# Pairing a minibinder with a strand of a GrpB family protein

An exposed β-strand poses a double chemical problem. Its backbone needs hydrogen-bond partners in the proper register, while the side chains around it need a complementary mix of nonpolar surface and charge. On this target, a GrpB family protein from the Terrabacteria group, the strand was flanked by helices bearing hydrophobic residues, carboxylates and arginines.

Target sequence: MTRHGSPADACRTSVRGLAAKPIIDIALEVPDSTDEAMYVPDLEAAGYVLRIREADWFQHRLFKGPDININLHTFSAGCAEVDRMLVFRDWLRTNAADRELYARTKRELATRDWKYMQQYADAKTAVVKEIMARAEAATP

The starting minibinder, 65 residues long: QKISIKVERVKDTVRVRFEMRASDDDDVFVVEQEFPLDDDDGSYEVTFKIGGLYIRLIVFLFSFF

The predicted pose of the binder on its target:
Amino acid sequence: MTRHGSPADACRTSVRGLAAKPIIDIALEVPDSTDEAMYVPDLEAAGYVLRIREADWFQHRLFKGPDININLHTFSAGCAEVDRMLVFRDWLRTNAADRELYARTKRELATRDWKYMQQYADAKTAVVKEIMARAEAATP
Amino acid sequence: QKISIKVERVKDTVRVRFEMRASDDDDVFVVEQEFPLDDDDGSYEVTFKIGGLYIRLIVFLFSFF
């Protein structure tokens, strides 16, 4: 599972024109994501299941939701990676070429033979990194 | 503290309800937002900012991960 680069916006916005699987990703910033007692029992009581703990990547936790196709990600407040996700999202709102590139990449990955899972992960990561590099170069 | 995030998908909308209860009091912060699932772009982003607390919710309708 690739954990690099995701944009988000601090205000309500939508990115039109993207073709993607109907997967809902929620990023939740809590004061300290390592303090699992603060939030994990509550999320589990709400039906979320903790599936991944990545202490060496922004102290990230991943929960699967009780509904189909919900990924809940937890990070600590002020997480630079969440800020990068916001930059990426804002970029796709205003850059049609990269929005189409991302949408095309997702469509191609959805139609490919999964026997080559590592190749799919590498290809997605490379495209996201390429787009993110352009977004960061355009941001002050 | 008590934190609850409920997500419901109803036809072509998604409703996210965030609840946070301060300590022993009945002080409950409730934020609820609905997002259309737009078949033109397949993506949607909503940011919640809850008072002075360091809790932030960002919803993506497409996977970055």
């Amino acid at each position: 599972m690739t954990r690099h680069g995701s944009p988000a916006d601090a205000c309500r916005t939508s990115v039109r024109g993207l073709a993607a699987k109907p997967i809902i990703d929620i990023a939740l910033e809590v004061p300290d994501s390592t303090d699992e007692a603060m939030y994990v029992p509550d999320l589990e009581a709400a039906g979320y299941v903790l599936r991944i703990r990545e202490a060496d990547w922004f102290q990230h936790r991943l929960f699967k939701g009780p509904d189909i196709n919900i990924n809940l990600h937890t990070f600590s407040a002020g997480c630079a990676e969440v800020d990068r996700m916001l930059v990426f999202r804002d970029w796709l709102r205003t850059n049609a070429a990269d929005r189409e590139l991302y949408a095309r990449t997702k469509r191609e990955l959805a139609t490919r033979d999964w026997k080559y899972m590592q190749q799919y992960a590498d290809a997605k990561t490379a495209v996201v990194k390429e787009i993110m590099a352009r977004a960061e170069a355009a941001t002050p | 503290q008590k934190i609850s995030i409920k997500v419901e998908r109803v036809k072509d909308t998604v409703r996210v309800r965030f609840e946070m209860r301060a300590s022993d009091d009945d002080d409950v912060f409730v934020v609820e937002q609905e997002f259309p699932l737009d078949d033109d772009d397949g993506s949607y982003e909503v940011t919640f900012k809850i008072g002075g607390l360091y809790i932030r919710l960002i919803v993506f309708l497409f996977s970055f991960f």

All structures and effects on binding described here were computed from models of the complex, not measured.

In the starting model, binder strand 5 paired with the target, with R56, I58 and F60 making backbone hydrogen bonds to target E29, A27 and D25, respectively. Binder strand 1 set I5 against target L28, L43 and L72, and the binder's C-terminal tail reached target M85, F88 and Y102. Each round altered the best design up to that point, called the parent sequence, and was judged against it.

## Strand 1 and the tail

Round 1 introduced I3L/S63G/F65Y, and the modelled interface improved. Leucine kept the backbone hydrogen bond to target D42 and added packing against D42 and L43. G63 gained a backbone pairing with target I23, perhaps helped by glycine's conformational freedom. Y65 left target D25 and H73, stayed on M85, reached V128 and hydrogen-bonded to E81, which a phenylalanine side chain cannot do. The credit could not be divided, and all three changes entered the parent sequence.

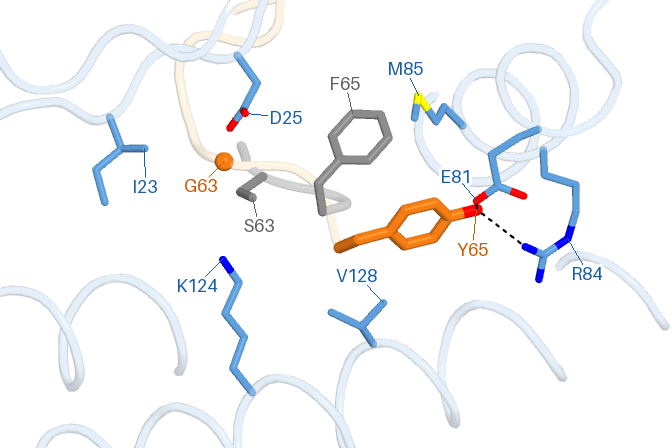
F65Y and S63G near target I23, E81, M85 and V128, with the old binder laid onto the new pose, old side chains gray, new ones orange and target residues blue. Throughout, dashed lines are the polar contacts of just the one model drawn; only those that persist from model to model count as bonds in the text.

## The acidic loop and the start of strand 5

In round 2, D38Q gave a poorer predicted binder. The aspartate had rested against target R16 in a salt bridge, whereas glutamine found no lasting partner. Losing the negative charge beside that arginine was the likely cost, and D38 stayed.

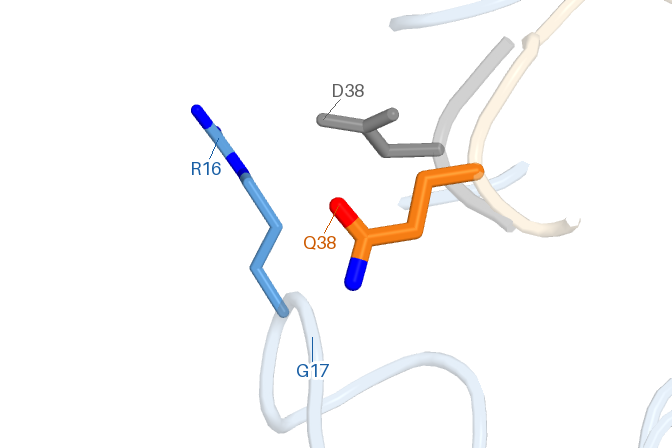
D38Q in the binder, beside target R16 and G17.

Round 3 tried Y54T, which outperformed the parent sequence by a wide margin in silico and was carried forward. Both side chains only grazed the target around E29 and P31, so direct contacts did not explain the gain. Elsewhere, binder L3 picked up target Y39, binder F60 reached target L86, and binder I58 moved from target L86 to V82. Threonine favors β-structure and may have helped the strand settle.

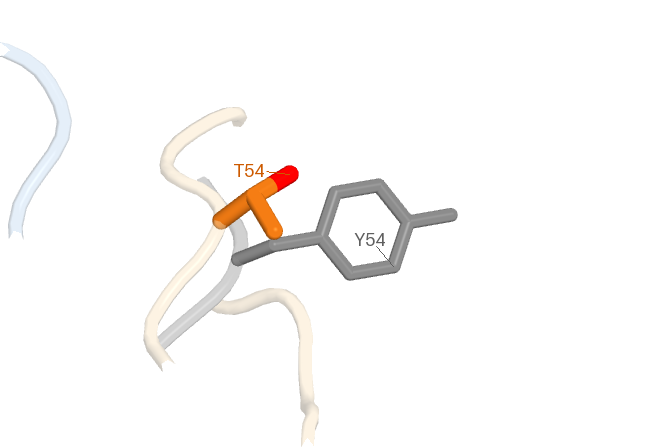
Y54T in the binder, with no target residue near enough to be drawn.

With D40P in round 4, the modelled interface deteriorated sharply. Neither residue held a consistent target contact, but neighboring binder D41 lost its salt bridge to target R93, and binder L3 came off target Y39. Proline restricts the backbone and may have reshaped the loop. The change was dropped.

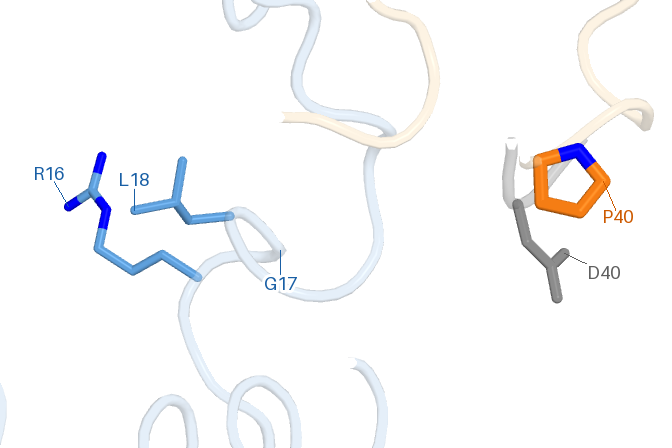
D40P in the binder, with target R16, G17 and L18.

## Strand 5 and the tail against the helices

Round 5 combined I58Y/Y65W and was expected to reduce affinity. Y58 kept its backbone pairing and spread onto target M85 and L86. W65 still hydrogen-bonded to target E81, but lay toward target W57, H73 and F75, giving up F88, V128 and the backbone bonds to Y102 and K124. The salt bridges to target D83 and R93 also disappeared. The new packing apparently did not repay these losses, and neither change was kept.

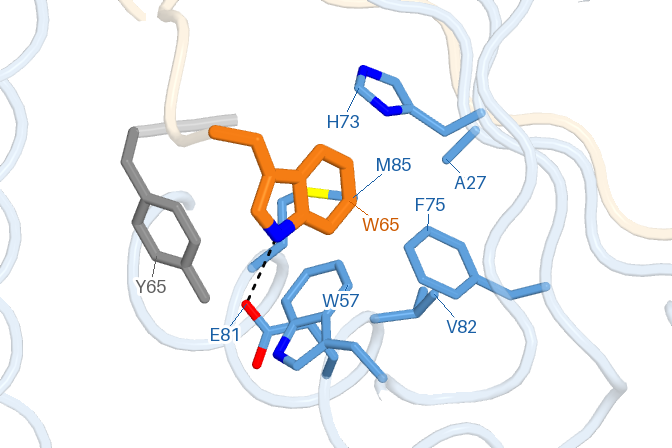
Y65W among target W57, H73, F75, E81 and M85, with the old binder laid onto the new pose.

L3I/I58L, in round 6, performed about as well as the parent sequence in silico. I3 touched target M38 in place of Y39, D42 and L43, while L58 packed against target V82 and L86 rather than A27 and V82. Both backbone hydrogen bonds survived. The isomers seemed to trade one set of nonpolar contacts for another, and the parent sequence stood.

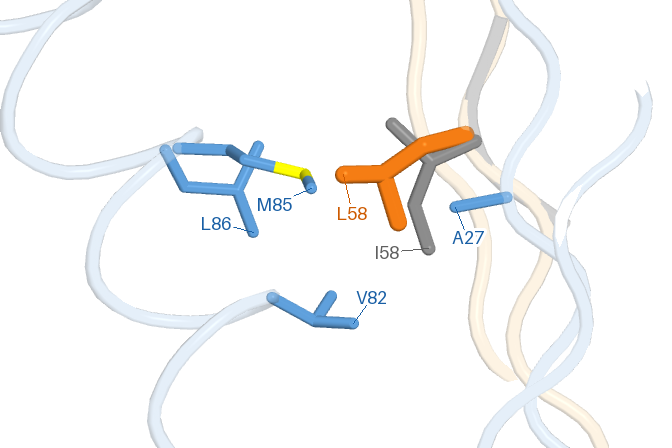
I58L beside target A27, V82, M85 and L86.

Round 7, K2A/F62A/Y65E, produced a much poorer predicted binder. A2 lost the salt bridge to target D42, and A62 no longer covered target P22. E65 gave up the tyrosine's hydrogen bonds and its packing against target M85, F88 and V128. A carboxylate probably suited that hydrophobic patch beside target E81 poorly, although any of these discarded changes could have contributed.

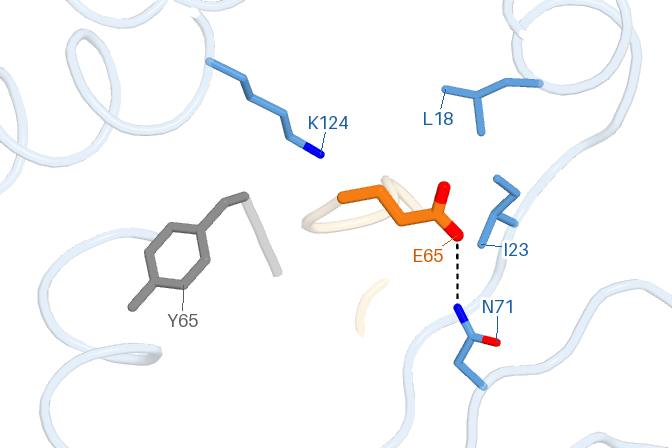
Y65E with target L18, I23, N71 and K124, the old binder laid onto the new pose.

F62N alone, in round 8, underperformed in silico and was set aside. The phenyl ring had lain against target P22, whereas asparagine merely brushed P22, I23 and K106. Aromatic rings pack well against proline, and a small amide was probably an inadequate substitute.

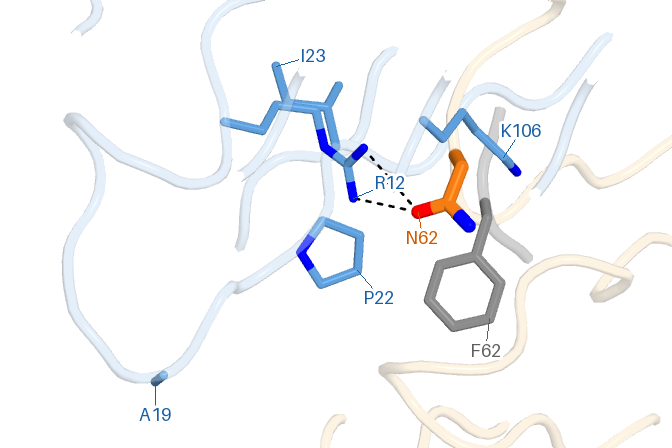
F62N near target P22, I23 and K106.

## Strand 1 beside target D42 and L43

Round 9 made Q1Y/L3E/V59W, which was expected to reduce affinity greatly. Y1 lost the hydrogen bond to the backbone of target M38. E3 still touched target L43, but left Y39 and placed a negative charge close to D42. W59 lay on target I26, as valine had. Charge repulsion was a plausible cause, though it was not isolated, and the set was rejected.

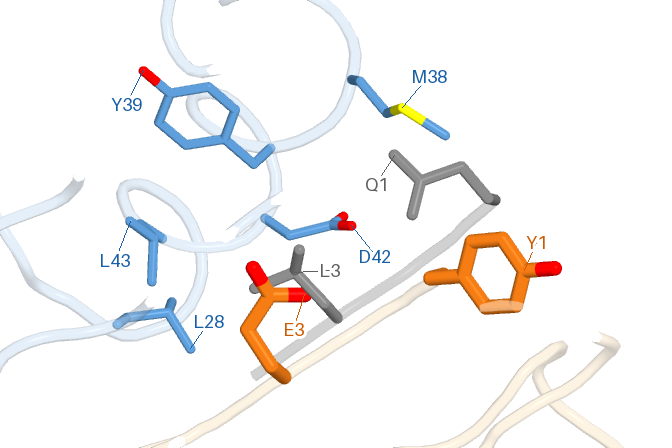
L3E and Q1Y beside target M38, Y39, D42 and L43.

After L3P/S43D/E45A in round 10, the modelled interface deteriorated. P3 kept contact with target Y39 and L43 but lost the backbone hydrogen bond to D42, consistent with proline having no amide hydrogen. On binder strand 4, D43 took over the salt bridge to target R89 from E45, while the serine's hydrogen bond to target R93 vanished. The charge pair had simply moved, and the parent sequence was retained.

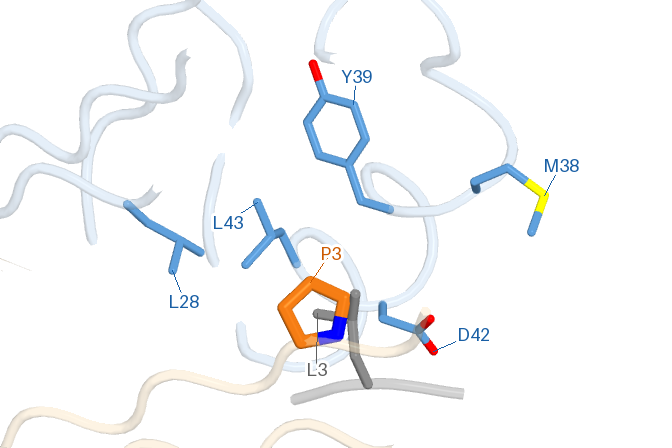
L3P with target L28, Y39, D42 and L43.

## Strand 5 and position 64 of the tail

In round 11, R56Q/L57F/F64L underperformed badly in silico. Q56 preserved the backbone pairing with target E29 but could not form the arginine's salt bridges to E29 and D83. F57 gained contact with target I26. L64 kept its backbone bond to target D25, but its packing shrank to target M85. The whole binder also shifted, making the cause harder to assign, and nothing was carried forward.

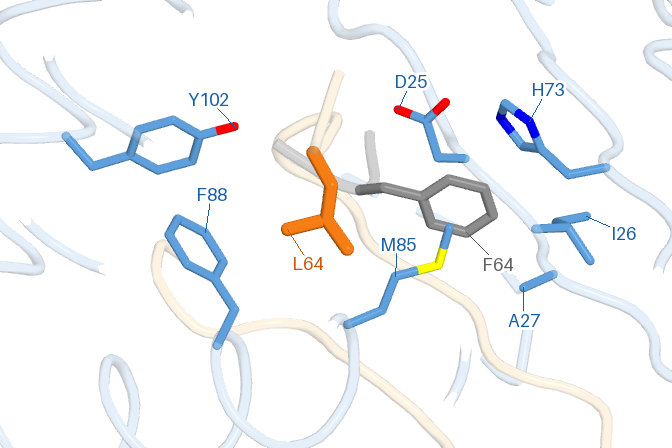
F64L amid target D25, I26, A27, H73 and M85.

Round 12 paired R56F/F64L and yielded a far poorer predicted binder. F56 leaned on target E29 without the salt bridges or the backbone pairing, and L64 only skimmed the target. Both this round and the previous one suggested that the acidic patch favored a cation at binder position 56, but their shared F64L prevented a clean attribution. R56 and F64 remained.

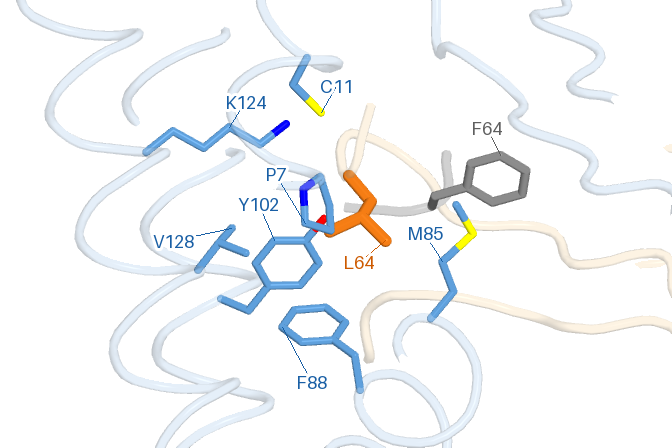
F64L with target M85, F88, Y102 and K124.

I55V/L57I/F64W followed in round 13, and the modelled interface deteriorated markedly. The shorter V55 lost target V30, I57 gained target L28, and W64 kept most of the phenylalanine's contacts, exchanging target I26 for F75. The salt bridge to target R93 was also lost. These modest exchanges did not readily explain so large a decline, and the variant was discarded.

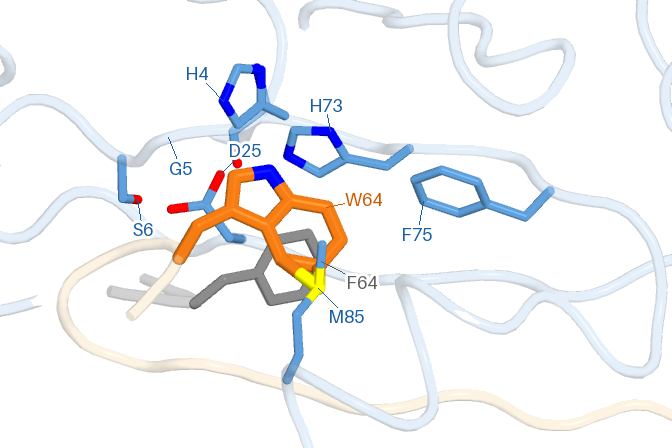
F64W near target D25, H73, F75 and M85.

Round 14, D40P/D41R/F64A, was expected to reduce affinity and was not adopted. R41 replaced the salt bridge to target R93 with a positive charge near R89 and R93. A64 lost both the ring's packing and the backbone bond to target D25, lying loosely by target P22 and I23. Since D40P had already fared poorly alone, the result said little about either companion change.

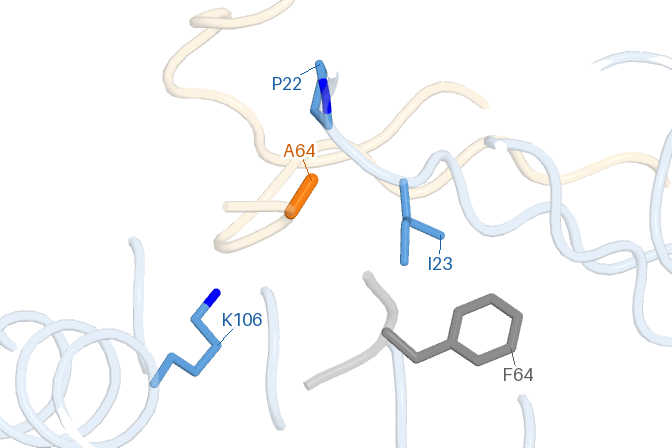
F64A near target P22, I23 and K106, with the old binder laid onto the new pose.

## Across the binder's sheet

M20W, the sole change in round 15, made a much poorer predicted binder. This strand 2 position had only glancing contact with target M38 before and after. However, binder I5, I55 and I58 lost their packing against target I26, V30 and V82, respectively, so the bulky indole may have disturbed the sheet indirectly. Methionine was kept.

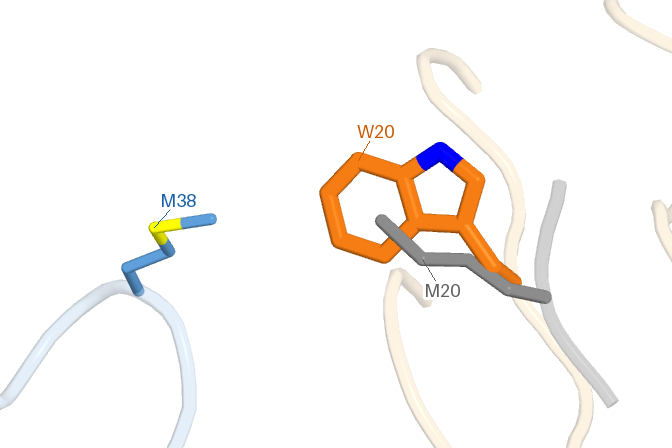
M20W in the binder, beside target M38.

Round 16 tested S4A/I58F, which strongly underperformed in silico. Binder position 4 remained at the fringe, near target A46. F58 kept its backbone pairing and added target E29 and L86, but the binder moved and shed contacts with target I26, V30 and P22. As with tyrosine earlier, a ring here may have been too bulky for the surrounding fit. Both changes were dropped.

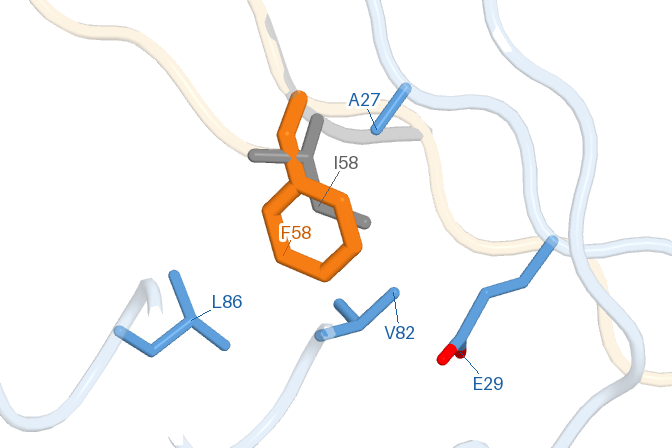
I58F among target A27, E29, V82 and L86.

For S4M/S43W/V59Y in round 17, a large reduction in affinity was expected. M4 stayed peripheral. W43 exchanged the hydrogen bonds to target R89 and R93 for packing against F88, R89 and L92, while Y59 lost the valine's hold on target I26. Binder I5 also left I26, so both polar and hydrophobic losses may have mattered. The parent sequence was unchanged.

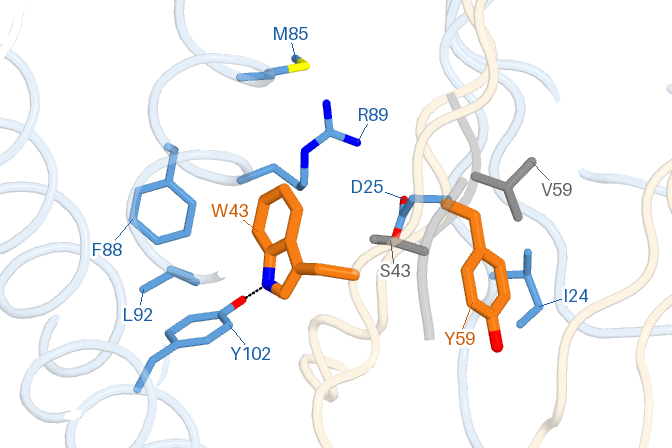
S43W and V59Y with target D25, F88, R89 and L92, the old binder laid onto the new pose.

## The tail beside target P22 and M85

Round 18 introduced F62Y/F64A, which outperformed the parent sequence in silico and replaced it. Y62 maintained aromatic packing against target P22. Unlike in round 14, A64 kept the backbone bond to target D25 and contact with M85. Binder F60 now also packed against D25 and M85, perhaps making up for the missing ring. Neither change was tested alone, but together they showed that binder position 64 did not have to be aromatic.

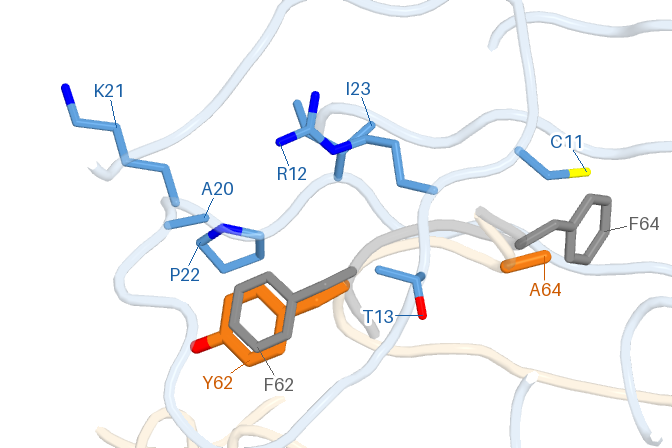
F64A and F62Y, with target R12, K21, P22 and I23.

## What this target wants from a binder

The best design carried I3L/Y54T/F62Y/S63G/F64A/F65Y. It was a far better predicted binder than the starting design, and its interface was modelled with confidence.

Final sequence: QKLSIKVERVKDTVRVRFEMRASDDDDVFVVEQEFPLDDDDGSYEVTFKIGGLTIRLIVFLYGAY

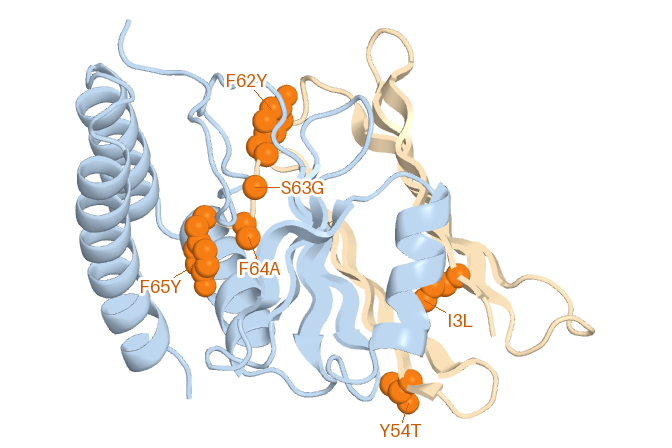
The whole final complex, with the target pale blue, the binder pale orange and the side chains that differ from the start as orange spheres.

The predictions favored an extended backbone pairing, from binder R56, I58, F60 and G63 to target E29, A27, D25 and I23. Along it, they favored arginine at 56 for target E29 and D83 and an aliphatic residue at 58, while F60, which was never varied, covered target M85, L86 and R89. Modestly sized hydrophobic residues at binder positions 3, 5, 55 and 59 engaged the patch around target I26, V30, Y39 and L43. Threonine was much preferred to tyrosine at 54, despite making little direct contact.

In the binder's tail, the models favored an aromatic ring at 62 against target P22 and tyrosine at 65, combining hydrophobic packing with a hydrogen bond to target E81. Alanine could suffice at 64. The target's arginines were best met by acidic or small polar residues, as at binder positions 38, 41, 43 and 45.

The predictions disfavored the single changes D38Q, D40P, F62N and M20W. With less certainty, because the changes came in combinations, they also argued against placing like charges near target D42 or R93, removing the binder's cation at 56, and putting aromatic bulk at binder positions 58 and 59.